# Shaping a nanobody against a lipocalin-like protein

The target was a lipocalin-like domain-containing protein from Bacteroidota.

Target sequence: MNIKTLLLIGLLVTAFACHTDDDMLSDLEGTYVGIFEREGITSQVELDFDNGTYIGESDTDRFPAICHGTYNIANNSLHFENLCYWTADFDWTLILYNNWTFTLEDNVLILTNSIGDTYTLTKQ

The site consisted mostly of loops, with a little helix and strand. It mixed aromatic target residues such as Y85, W92 and Y97 with aliphatic I41 and I115 and acidic E39, D89 and D91.

The binder was a 116-residue nanobody, whose binding loops are called CDR1, CDR2 and CDR3. Numbering is sequential along each chain and follows no antibody scheme.

Starting design: QLQLVESGGGLVQAGGSMRLSCAASGSISNYQVGWHRQAPGKQRELVAAIYLGMIGYDDSVKGRFTISRDNTKNTVYLQMNSLKVEDTAVYYCARFDPGYGSKDYWGQGTQVTVSS

Every structure and binding effect here was computed, not measured. Each candidate was made from, and compared with, the working design, meaning the best so far.

## G56K

Predicted affinity fell with G56K in CDR2. The mutation replaced glycine with a long, positively charged side chain. Neither this candidate nor the starting design could be placed reliably on the target, so no contact explained the loss.

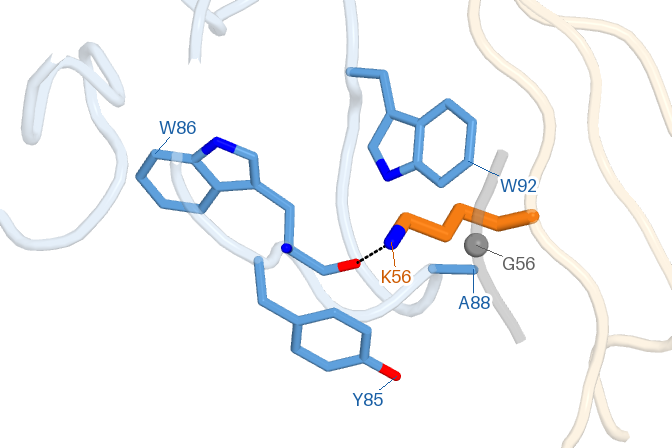
G56K near target Y85, W86, A88 and W92, with the old residue in gray, the new in orange and the target's residues in blue. Here and below, any dashes link polar atoms that lie close in one sampled model; some don't hold up in repeat predictions, and the text doesn't count them.

## L52Y

L52Y in CDR2 was predicted to be tolerated, with no clear gain, and was not kept. Exchanging leucine for an aromatic ring bearing a hydroxyl left the binder's placement uncertain.

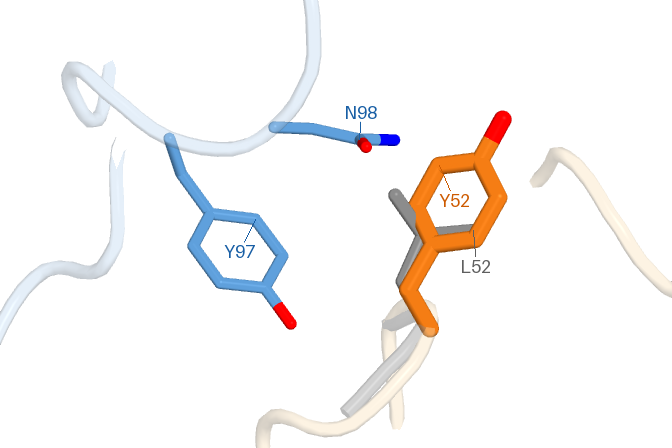
L52Y beside target Y97 and N98.

## Y100I

With Y100I in CDR3, predicted binding stayed about the same, so tyrosine remained. Neither the ring nor the smaller, branched isoleucine gave dependable contacts to compare.

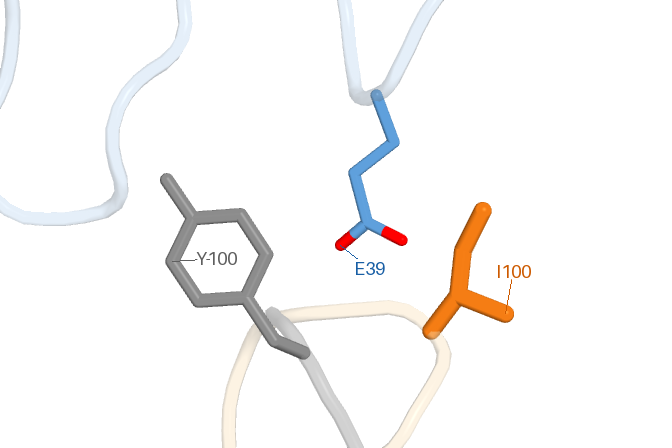
Y100I near target E39, with the old binder laid onto the new pose.

## Y51R and D58S

The CDR2 pair Y51R and D58S was predicted to be damaging. Adding arginine and removing aspartate both shifted the binder's charge in the positive direction, but no trustworthy complex showed whether that mattered.

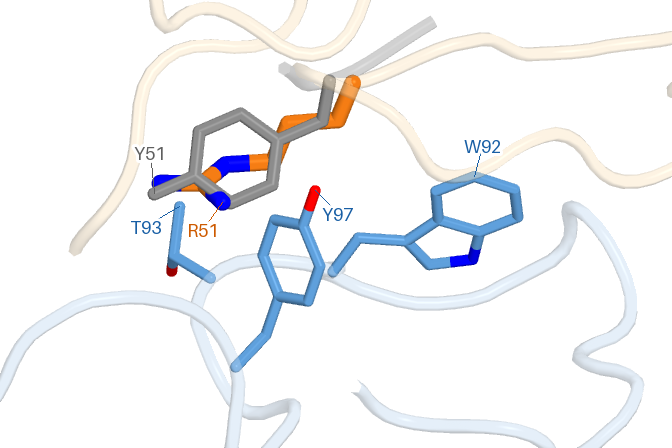
Y51R among target W92, T93 and Y97.

## Y51T

The modelled interaction got weaker with Y51T. Threonine retained a hydroxyl but gave up the broad ring. That surface may have been useful, although the binding geometry remained unresolved.

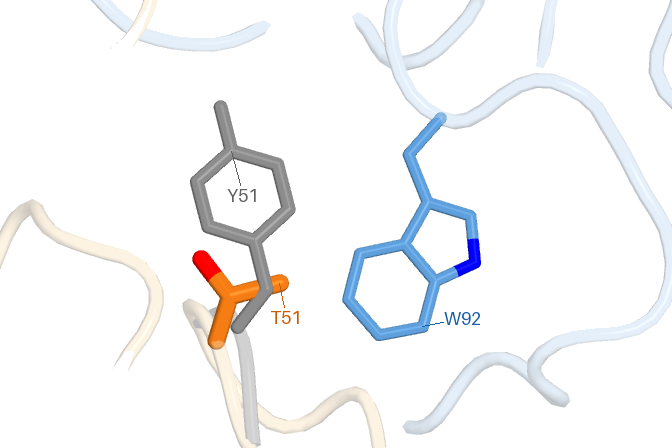
Y51T near target W92, with the old binder superimposed on the new pose.

## G53Y and Y57L

Together, G53Y and Y57L in CDR2 had a negative predicted effect. One put bulk in place of a flexible glycine, and the other removed a ring. There were no reliable contacts to interpret, and the two effects could not be separated.

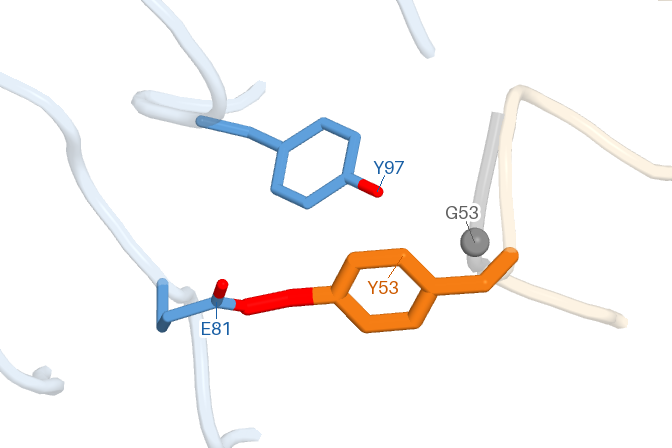
G53Y with target E81 and Y97.

## Y51R

Y51R alone made predicted binding weaker, so it did not need D58S to do harm. Placement was still uncertain, but losses with both arginine and threonine suggested that binder position 51 favored its ring. The starting sequence remained the working design.

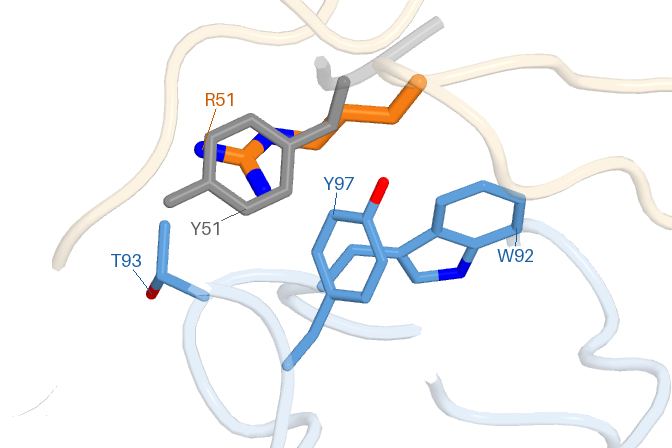
Y51R alongside target W92, T93 and Y97.

## G56E and F96K

With G56E in CDR2 and F96K in CDR3, predicted affinity rose sharply, and this candidate became the working design. The previously unsettled binder now took a well-defined position. Its E56 hydrogen-bonded to target Y85 and lay against A88 and W92, while its K96 rested against target F90 and D91.

Glutamate offered reach and a hydrogen-bonding side chain that glycine lacked. Lysine at 56 had lowered predicted affinity, so length alone seemed insufficient. At 96, a positive charge plausibly suited the acidic target loop. Neither mutation was tried alone, so the credit belonged to the pair.

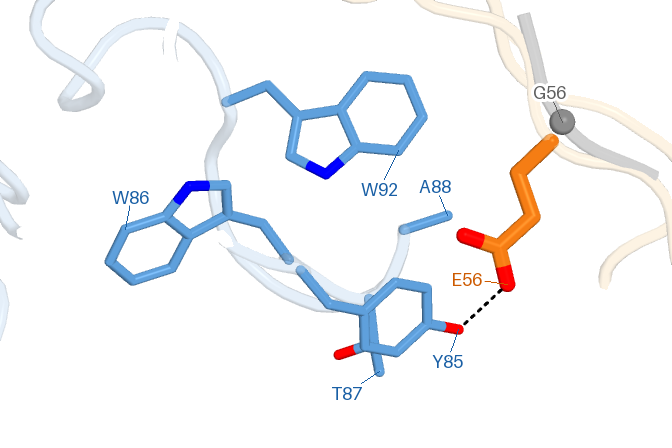
G56E near target Y85, W86, T87, A88 and W92, with the old binder laid onto the new pose.

## L52Y with E56 and K96 present

On this background, L52Y was predicted to be advantageous and was carried forward. Like leucine, tyrosine contacted target Y97 and N98, but it added a hydrogen bond to target S114. The backbone of binder M54 also gained one to target Y97.

The same mutation had earlier made little difference. A reasonable inference was that it could help only once the rest of the interface held it near a partner.

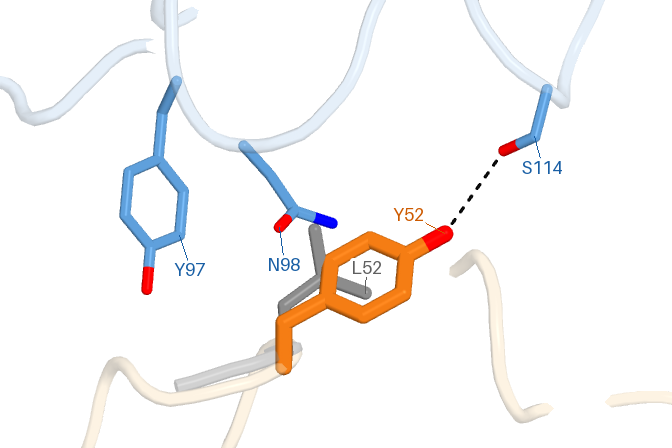
L52Y with target Y97, N98 and S114.

## Y31L and Y51I

Combining Y31L in CDR1 with Y51I in CDR2 made predicted binding far weaker. Binder Y31 had leaned on target I115, and binder Y51 had nestled against target W92, T93 and Y97. With both rings gone, the complex was no longer well defined. The replacements were hydrophobic too, which suggested that size or flat shape mattered at one or both positions.

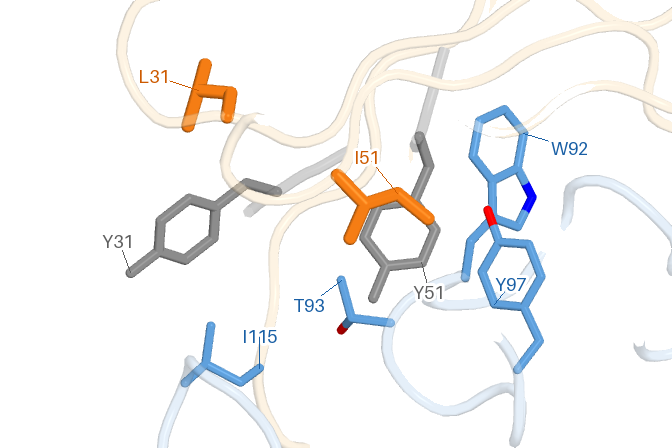
Y51I and Y31L near target W92, T93, Y97 and I115.

## Y100F

Y100F in CDR3 was predicted to be severely damaging. Phenylalanine lacked only the hydroxyl, and it preserved both the backbone hydrogen bond to target E39 and the contact with target I41. Elsewhere, binder N30 lost its packing against target S114. These modest differences did not explain so large a drop.

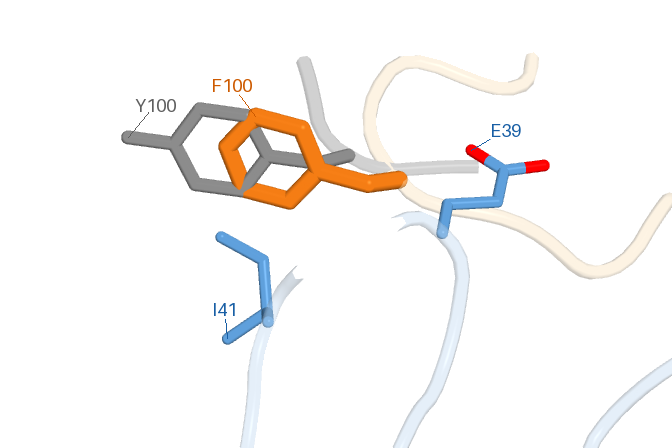
Y100F beside target E39 and I41.

## N30D

Predicted affinity was essentially unchanged by N30D in CDR1, and the working design kept asparagine. Both residues touched target S114 and hydrogen-bonded to it. Their similar shapes, and their shared ability to accept a hydrogen bond, probably accounted for the tolerance.

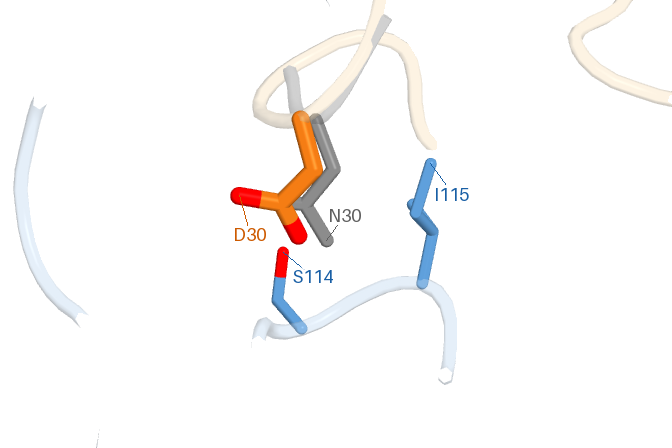
N30D next to target S114 and I115.

## Y31W and I50L

The modelled interaction got much weaker with Y31W in CDR1 and I50L in CDR2. Beforehand, binder Y31 met target I115, while binder I50 only grazed target W92. Afterwards, the binder had no dependable placement. Tryptophan may have been too bulky, or leucine may have disturbed the support for CDR2, but neither cause was isolated.

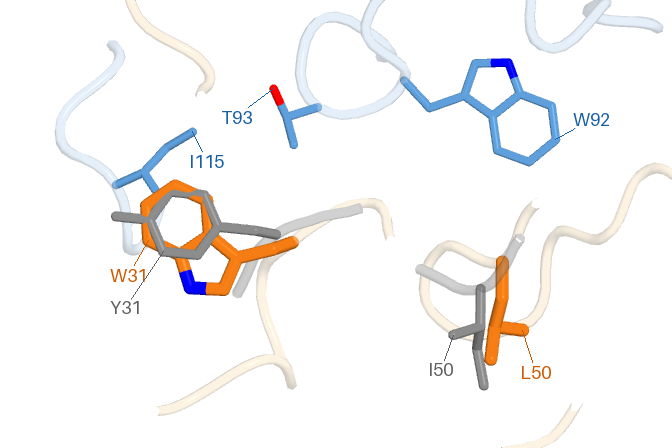
Y31W and I50L with target W92, T93 and I115.

## Y51V and I55Y

Predicted affinity fell steeply with Y51V and I55Y in CDR2. Valine removed the ring that had met target W92, T93 and Y97, while tyrosine enlarged a residue that had merely brushed W92. The binding arrangement became uncertain. This fitted the other losses at binder position 51, though I55Y could also have contributed.

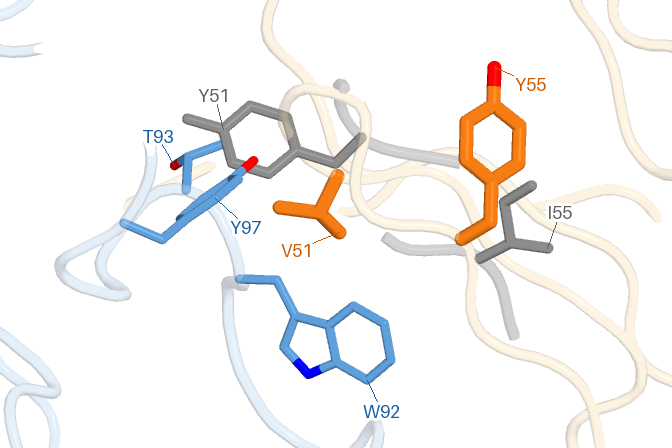
Y51V and I55Y near target W92, T93 and Y97.

## Y52W

The predicted effect of Y52W was roughly neutral, and tyrosine stayed. Tryptophan maintained contact with target Y97 and N98, but the hydrogen bond to target S114 disappeared, as did the one between binder M54 and target Y97. The larger ring may have compensated, or those bonds may have mattered less than aromatic packing.

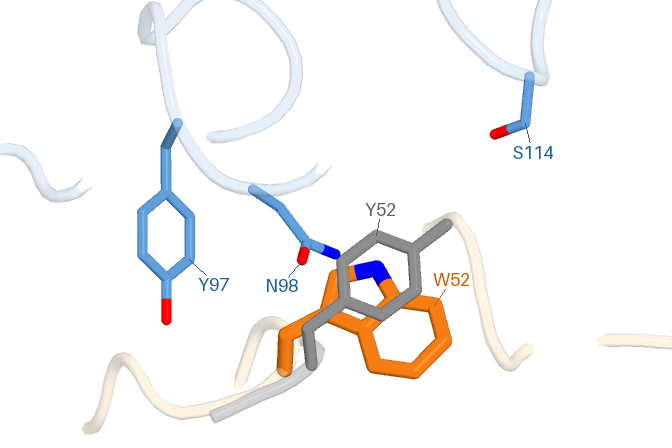
Y52W beside target Y97, N98 and S114.

## D104N

D104N in CDR3 made predicted binding stronger and joined the working design. Neither residue touched the target consistently, and binder P98 lost a backbone hydrogen bond to target R38, so contacts did not explain the gain. Removing a negative charge might have eased repulsion from the acidic target or altered the loop's shape.

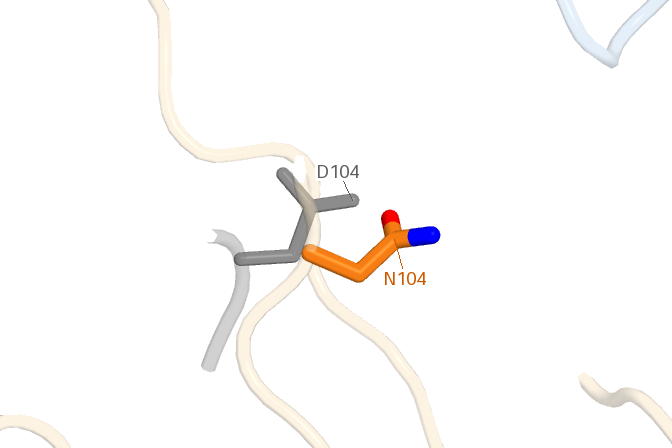
D104N, with no target residue close enough to be drawn.

## The final design

The best design carried L52Y, G56E, F96K and D104N, and its predicted binding was far stronger than that of the start.

Final sequence: QLQLVESGGGLVQAGGSMRLSCAASGSISNYQVGWHRQAPGKQRELVAAIYYGMIEYDDSVKGRFTISRDNTKNTVYLQMNSLKVEDTAVYYCARKDPGYGSKNYWGQGTQVTVSS

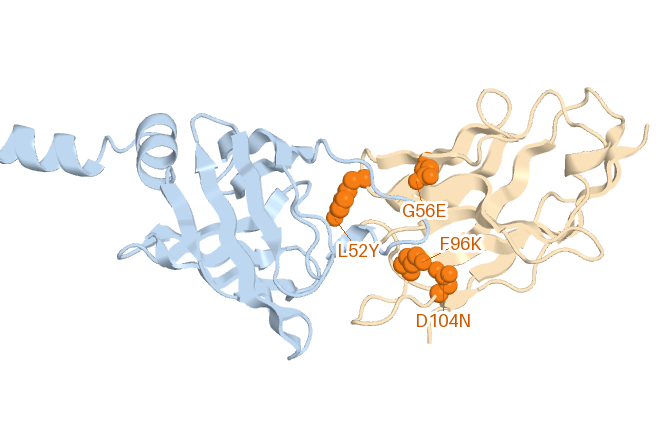
The final complex, with the target in pale blue, the binder in pale orange and side chains that differ from the start as orange spheres.

## What the target wanted from a binder

The predictions favored a binder gathered around target W92, which met binder Q32, A49, Y51, M54 and E56. Neighboring target Y97 hydrogen-bonded to the backbones of binder G53 and M54. Tyrosine was preferred at binder position 51, and an aromatic side chain, tyrosine or tryptophan, at 52.

Along the target's A88 to W92 stretch, the favored pairing was glutamate at binder position 56 with lysine at 96, which in the final model hydrogen-bonded to the backbone of target D89. The bonds from binder E56 to target Y85 and from binder Y52 to target S114 were absent from that model, so packing appeared the more persistent feature.

Toward the edges, the predictions supported keeping binder Y31 against target I115, and binder Y100 against target I41, T60 and F63. Either asparagine or aspartate served at binder position 30, while neutral asparagine was preferred to aspartate at 104.

They argued against lysine at binder position 56, phenylalanine at 100 and every tested replacement of Y51. Replacing Y31 or G53 also looked risky, although that evidence came only from paired mutations.